Biochemist: The target is a Streptomyces GNAT family N-acetyltransferase: MTNDEVTPAAAAIVARSWQTLLGYGPDRIDPAVPRAAYSHPALRELFPAVSHGVLYLSRCIRYPWTRDIGTAFPQAAGGYRVRRQSDSTLLGVTETAEEAYRLIAAHLPEGCGPAIDGTANDL

The binder, our starting template, is a nanobody: QWQLVESGGGLVQAGGSLRLSCTASGFTYGAIVTGWYRQTAGNEREWVAFIYDPELPSYADSVKGRFTISRDNAKNTVYLQMNSLKPEDTAVYYCAAHGPMEPKTSWGQGTPVTVSS

The predicted pose of the binder on its target:
Amino acid sequence: MTNDEVTPAAAAIVARSWQTLLGYGPDRIDPAVPRAAYSHPALRELFPAVSHGVLYLSRCIRYPWTRDIGTAFPQAAGGYRVRRQSDSTLLGVTETAEEAYRLIAAHLPEGCGPAIDGTANDL
Amino acid sequence: QWQLVESGGGLVQAGGSLRLSCTASGFTYGAIVTGWYRQTAGNEREWVAFIYDPELPSYADSVKGRFTISRDNAKNTVYLQMNSLKPEDTAVYYCAAHGPMEPKTSWGQGTPVTVSS
């Protein structure tokens, strides 16, 4: 067990955060979104947050968070624009949340592991 | 924009206790974590404690077992109970709220805490 950056406390915060988000109603976020993300083992180990109907994922639990995991932005006409915020890269445009999170999981940064008990500056 | 007001700082002898309060106005579900930093003269602000949604605390090693963070959602207030205070805990304590879009942080004005030996 790695105990400097990936700790029992970080894993507990991540797991509880996912449990909370998966219970959100559609007034907070379309439930298809966190469910699609959670279906990926590599993504459910990341720290999740929801703001204004968008799910964000980070490789650390403390601010400042990383922005190198893709984000699926819902579009008014339907579908998702998938962007990596750290370098403003458009990863793709998809029709479904499932497609969006397949794309995100396929473009994880090198060495991406479970979220650490640290900040973006520790990675 | 979130507005944060701290209170509860002051002068206390080593071994004593203080409770800091941080009341927020204008808060929405855009803020992910709220917590406390502290700053000593000549140094950068350092993390002390965060409370994650719904009420999952995390602490810096230097304060574990002595400080407790809690939240009262009805009052939109976050508390830092500081027990077993040491002179090393002397600092200006700042409440902060962080959101995920762009590095966005709202800061309180700070509340000074002095722990005398």

Numbering sequentially along each chain, where do they meet?

Structural biologist: The binder's CDR3 lies against target S51, Y56, Y63 and W65, and CDR1 against F47, A49 and W65. CDR2 reaches target I13, R16, Y24, F47 and I61, while framework W47 and F50 rest on target R62. All structures and effects here come from computational prediction, not measurement.

Biochemist: Binder M101 rests against target Y56. Does M101S improve or worsen binding?

Structural biologist: It worsens predicted binding, leaving no reliable pose. Serine probably cannot replace methionine's nonpolar contact with the ring in this template.

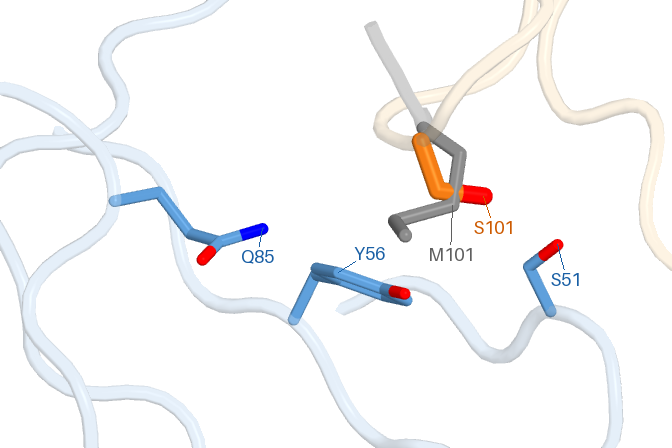
M101S near target S51, Y56 and Q85, with the old side chain gray, the new orange and target residues blue. The close-ups each come from a single predicted structure, whose polar contacts are dashed; a bond that most other predictions lack is treated as absent in the text.

Biochemist: Binder D53 hydrogen-bonds to target Y24, and T105 grazes target Y63. Is binding lower or higher after D53E+M101S+T105E?

Structural biologist: Lower, by prediction. The binder's placement is uncertain, and although losing methionine may contribute again, the three effects cannot be separated.

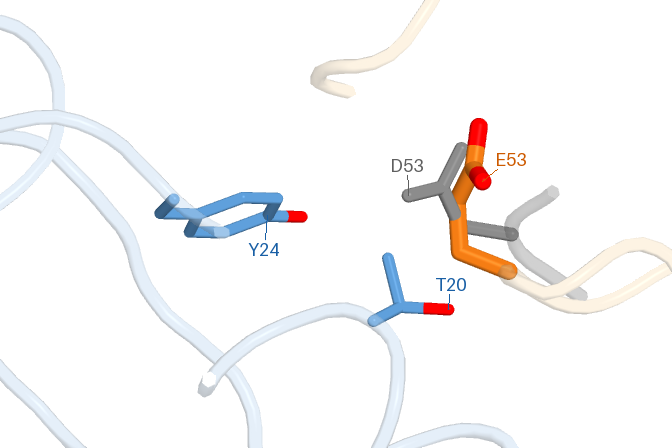
D53E overlaid on the template's pose, near target T20 and Y24.

Biochemist: E102 in CDR3 has no consistent target contact. Does E102R damage the interface?

Structural biologist: Yes, predicted binding suffers, and no clear pose emerges. The charge reverses, but no lost contact explains the result.

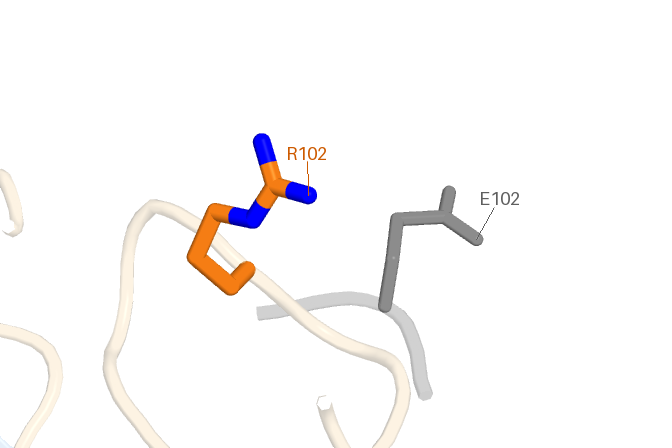
E102R overlaid on the template's pose, with no target residue close enough to draw.

Biochemist: Binder H98 lies against target Y63 and W65. Would H98M be a step backward?

Structural biologist: Yes, modelled binding worsens, without a dependable pose. A flat ring may suit those aromatic neighbours better than a flexible chain.

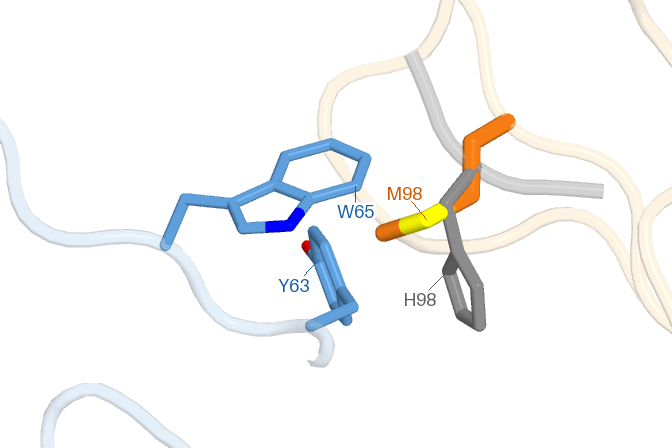
H98M overlaid on the template's pose, beside target Y63 and W65.

Biochemist: L56 in CDR2 contacts target I13 and R16. Does L56I help or hurt?

Structural biologist: It hurts predicted binding, and the placement is unresolved. Isoleucine branches nearer the backbone, which may fit this target helix less well.

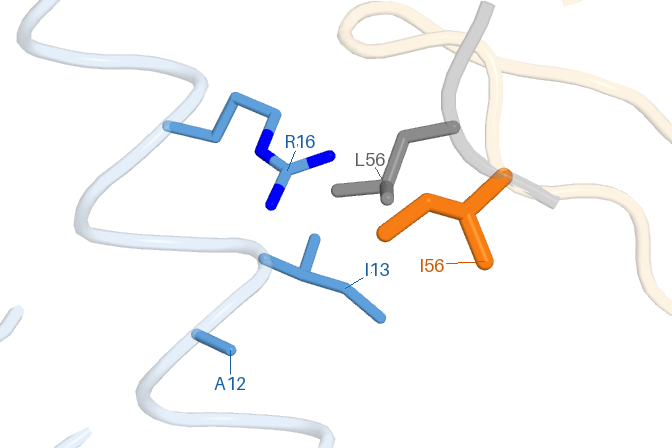
L56I beside target A12, I13 and R16.

Biochemist: T105 in CDR3 only brushes target Y63. Is binding lower or higher with T105E alone?

Structural biologist: Lower in the prediction, with no trustworthy pose. Such a slight original contact offers little explanation.

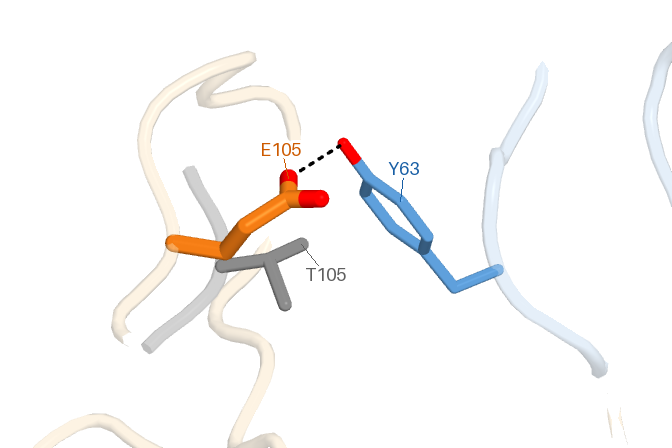
T105E beside target Y63.

Biochemist: Y29 in CDR1 lacks a regular partner on the target. Does Y29T harm the interface?

Structural biologist: Yes, binding is expected to suffer, and the pose is uncertain. Contacts don't explain it; tyrosine might support the loop's shape.

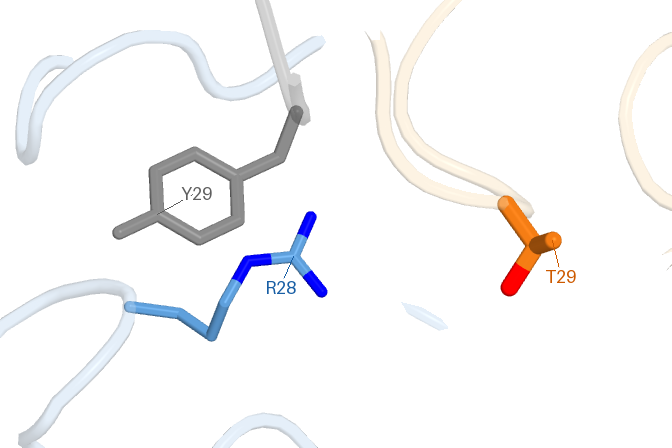
Y29T overlaid on the template's pose, near target R28.

Biochemist: Binder G99 skims target Y63 and W65, while D53 and M101 meet target Y24 and Y56, respectively. Would D53E+G99D+M101S set us back?

Structural biologist: No, it is a large predicted step forward and becomes the template. Binder D99 and S101 both hydrogen-bond to target S51, S101 still contacts target Y56, and P100 gains packing against target A49 and W65. Binder E53 loses its hydrogen bond and merely grazes target R16 and T20, while I32 leaves target W65. The new bonds plausibly seat CDR3 better, though no single mutation can take the credit.

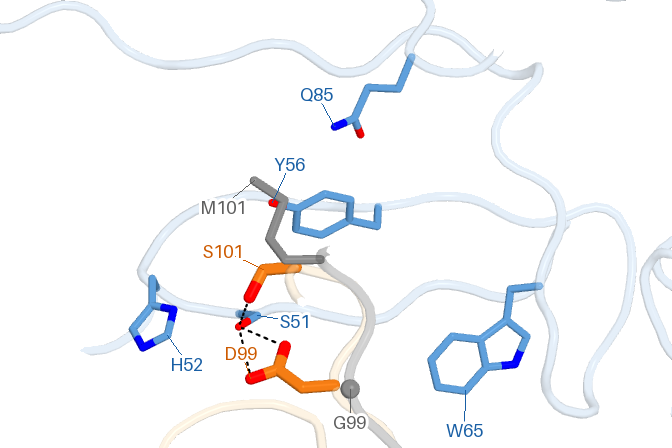
M101S and G99D among target S51, H52, Y56, W65 and Q85.

Biochemist: Binder V33 contacts target W65, S58 brushes target I13 and D117, and S101 bonds to target S51. Does V33N+S58W+S101Y improve or worsen binding?

Structural biologist: It greatly worsens predicted binding, with no convincing pose. Polarity at 33 or bulk at 58 or 101 could be responsible.

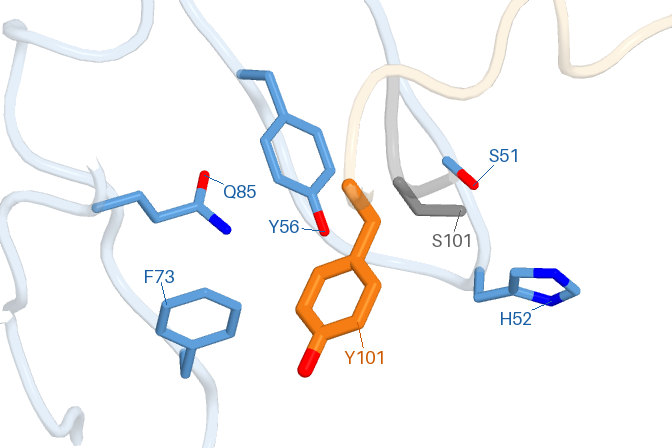
S101Y among target S51, H52, Y56, F73 and Q85.

Biochemist: Binder A31 grazes target V50, and D99 bonds to target S51. Binder P100 nestles among target A49, S51, Y56 and W65, its backbone bonding to R67. Is binding lower or higher after A31D+D99Y+P100R?

Structural biologist: Far lower, as modelled. Binder D31 bonds to target S51 and contacts H52, but Y99 only skims target W65. Binder R100 lies against target F47, A49 and W65, bonding to F47's backbone. Two bulky replacements may disrupt CDR3's fit despite the new contacts.

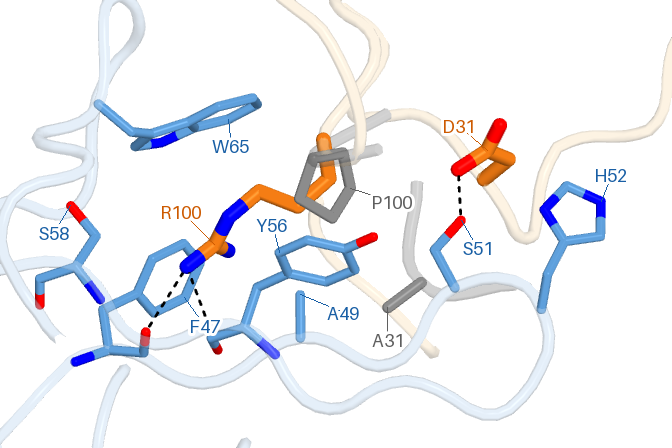
P100R and A31D with target F47, A49, S51, H52, Y56 and W65.

Biochemist: Binder H98 still contacts target Y63 and W65. Does H98M damage this template's interface?

Structural biologist: Yes, predicted binding suffers again. Methionine reaches both rings, suggesting that histidine's shape or polarity matters beyond simple contact.

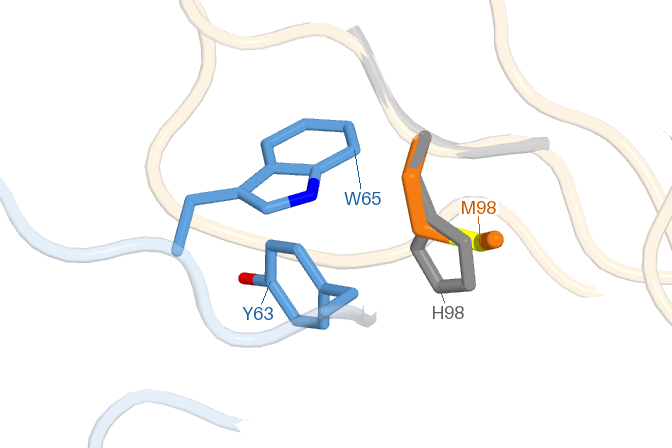
H98M beside target Y63 and W65.

Biochemist: Binder S101 bonds to target S51 and touches Y56. Would S101I be a step backward?

Structural biologist: Yes, a large one in the prediction, leaving no settled pose. Isoleucine lacks the bonding hydroxyl, and its branch may crowd the site.

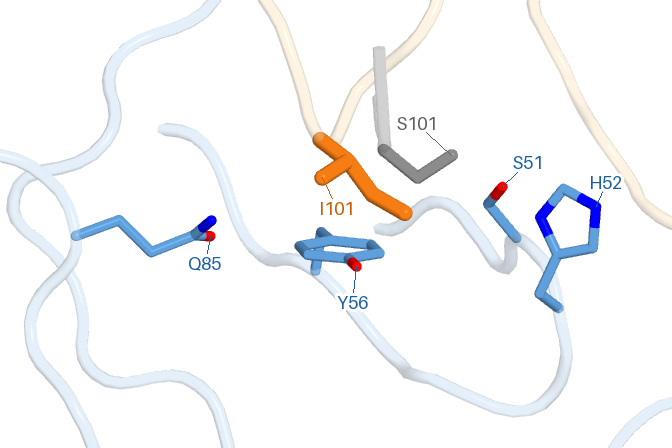
S101I among target S51, H52, Y56 and Q85.

Biochemist: Does S101M, restoring the original residue beside target S51 and Y56, improve or worsen binding?

Structural biologist: It sharply worsens computed binding, and the placement becomes unreliable. Serine is thus favored alongside binder E53 and D99, though disfavored at the start. Its value apparently depends on how the surrounding loop sits.

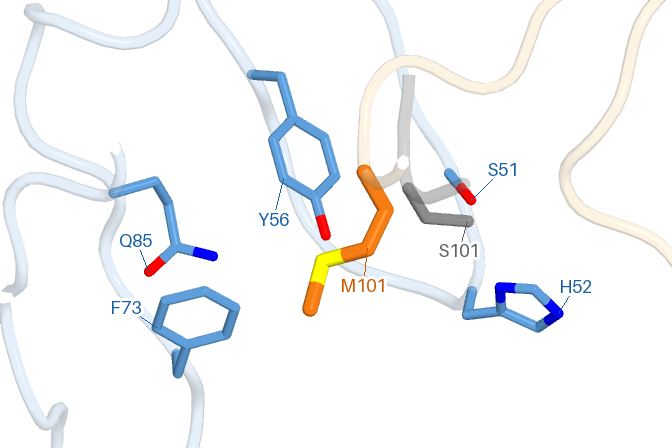
S101M among target S51, H52, Y56, F73 and Q85.

Biochemist: Binder D99 hydrogen-bonds to target S51. Is binding lower or higher after D99S?

Structural biologist: Neither; predicted binding is essentially the same. Serine keeps that bond, so the negative charge seems dispensable. The template retains D99.

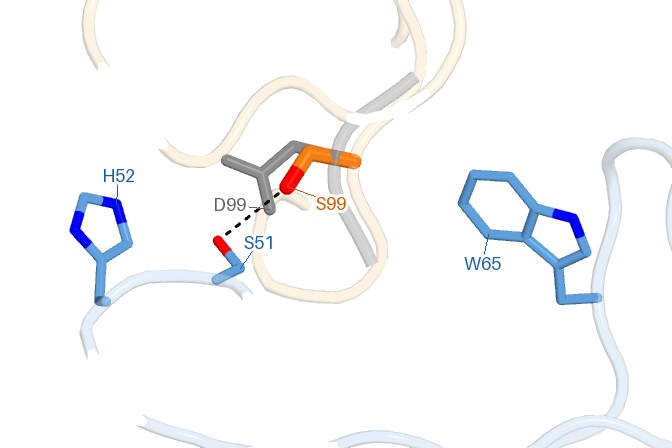
D99S near target S51, H52 and W65.

Biochemist: Y52 in CDR2 sits against target I13, F47 and I61, hydrogen-bonding to I61's backbone. Does Y52H damage the interface?

Structural biologist: Yes, severely, by prediction. Histidine hardly reaches those residues and loses the bond, probably because it is shorter. Binder E53 gains a salt bridge to target R28, and P54 meets target T20, without compensating.

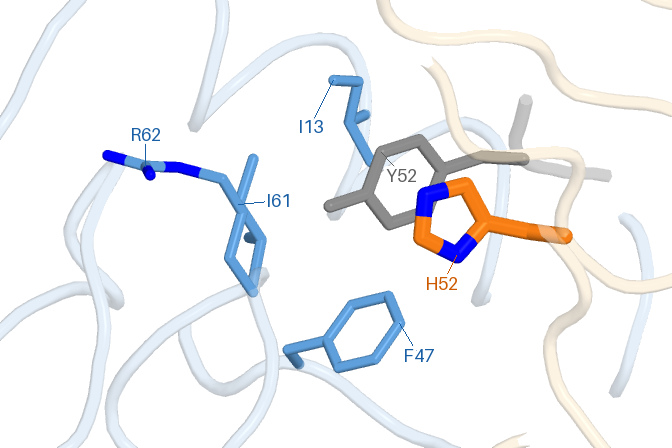
Y52H among target I13, F47, I61 and R62.

Biochemist: A31 in CDR1 just brushes target V50. Would A31D alone be a setback?

Structural biologist: No, it is a predicted step forward, and joins the template. D31 forms a salt bridge with target R28, hydrogen-bonds to target Y24 and V50's backbone, and fits against target Y24, A49 and V50. The two backbones also bond at V50. The carboxylate likely engages polar partners that alanine's methyl cannot.

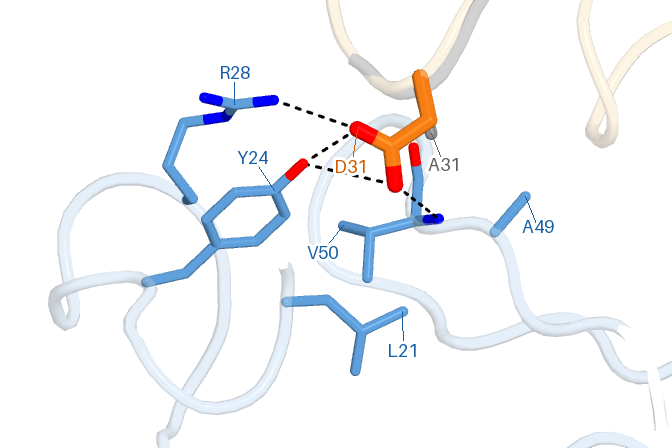
A31D among target L21, Y24, R28, A49 and V50.

Biochemist: Binder S58 skims target I13 and D117. The backbone of binder P103 bonds to target Y63, which binder T105 grazes. Does S58Y+P103D+T105E help or hurt?

Structural biologist: It hurts predicted binding badly. Binder Y58 contacts target A9, I13 and I61 and bonds to D117, while E105 and P54 meet target Y63 and T20, respectively. However, binder D103 loses the backbone bond, and D31 loses target Y24 and A49. Those losses may outweigh the added packing.

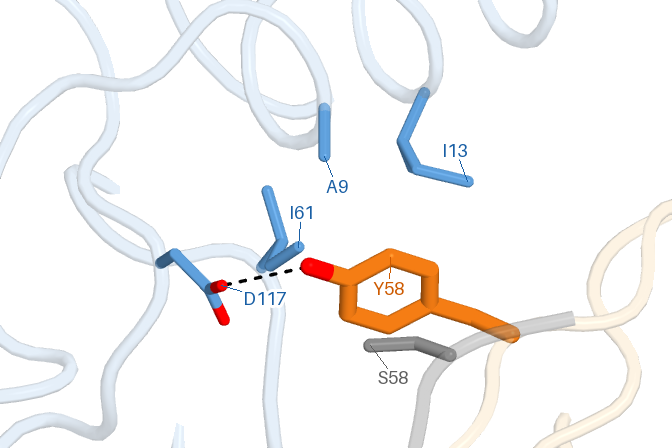
S58Y near target A9, I13, I61 and D117.

Biochemist: V33 in CDR1 leans on target W65. Is binding lower or higher after V33T?

Structural biologist: Much lower, as computed, with no reliable pose. Threonine is nearly valine's shape, so swapping a methyl for a hydroxyl probably spoils a nonpolar contact.

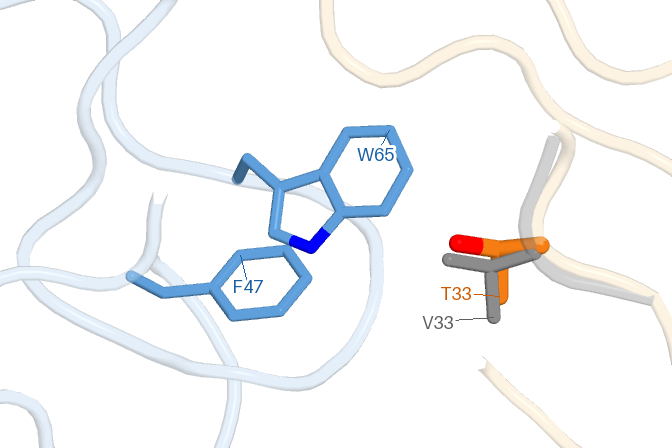
V33T overlaid on the template's pose, near target F47 and W65.

Biochemist: Binder D31 engages target Y24, R28, A49 and V50; L56 touches target I13 and R16; P100 fits among target A49, S51, Y56 and W65. Does D31Y+L56Y+P100R damage the interface?

Structural biologist: Yes, predicted binding suffers greatly. Binder Y31 only grazes target V50 and S51, while the binder's new Y56 keeps leucine's partners. R100 contacts target F47, A49 and W65 and bonds to the backbone of F47 and P48, but binder D99 and S101 lose their bonds to target S51. Dismantling both polar networks is the likely cause.

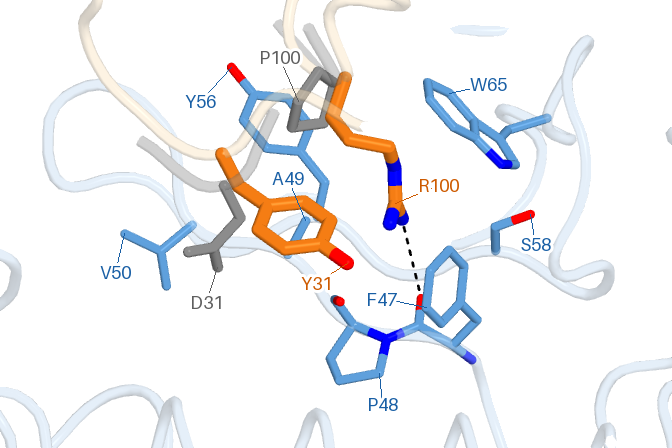
P100R and D31Y with target F47, P48, A49, V50, Y56 and W65.

Biochemist: Which design is best overall?

Structural biologist: The one carrying A31D+D53E+G99D+M101S, with a confidently modelled interface and far better predicted binding than the start: QWQLVESGGGLVQAGGSLRLSCTASGFTYGDIVTGWYRQTAGNEREWVAFIYEPELPSYADSVKGRFTISRDNAKNTVYLQMNSLKPEDTAVYYCAAHDPSEPKTSWGQGTPVTVSS

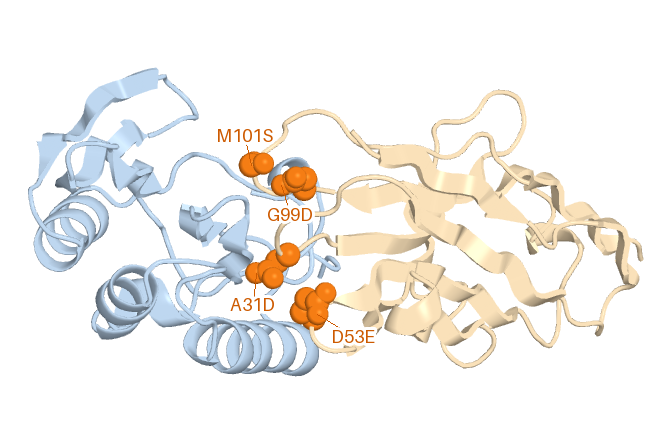
The final complex, with the target pale blue, the binder pale orange and mutated side chains as orange spheres.

Biochemist: What does this target want from a binder?

Structural biologist: The predictions favor aspartate at binder position 31, facing target Y24, R28 and V50, and small hydrogen-bonding residues facing target S51: aspartate or serine at 99 together with serine at 101. Binder E53 comes along with no separately established benefit.

They also favor keeping binder V33, H98 and P100 around target W65, Y52 reaching target I61, and L56 against the target helix. Framework W47 and F50 cover target R62 but remain untested.

They argue against polarity at binder position 33, histidine at 52, methionine at 98, and bulk at 101 once the bonds to target S51 form. Arginine at 100 also looks unfavorable, though only tested in combinations. Extra contacts seem a poor trade when they cost established hydrogen bonds.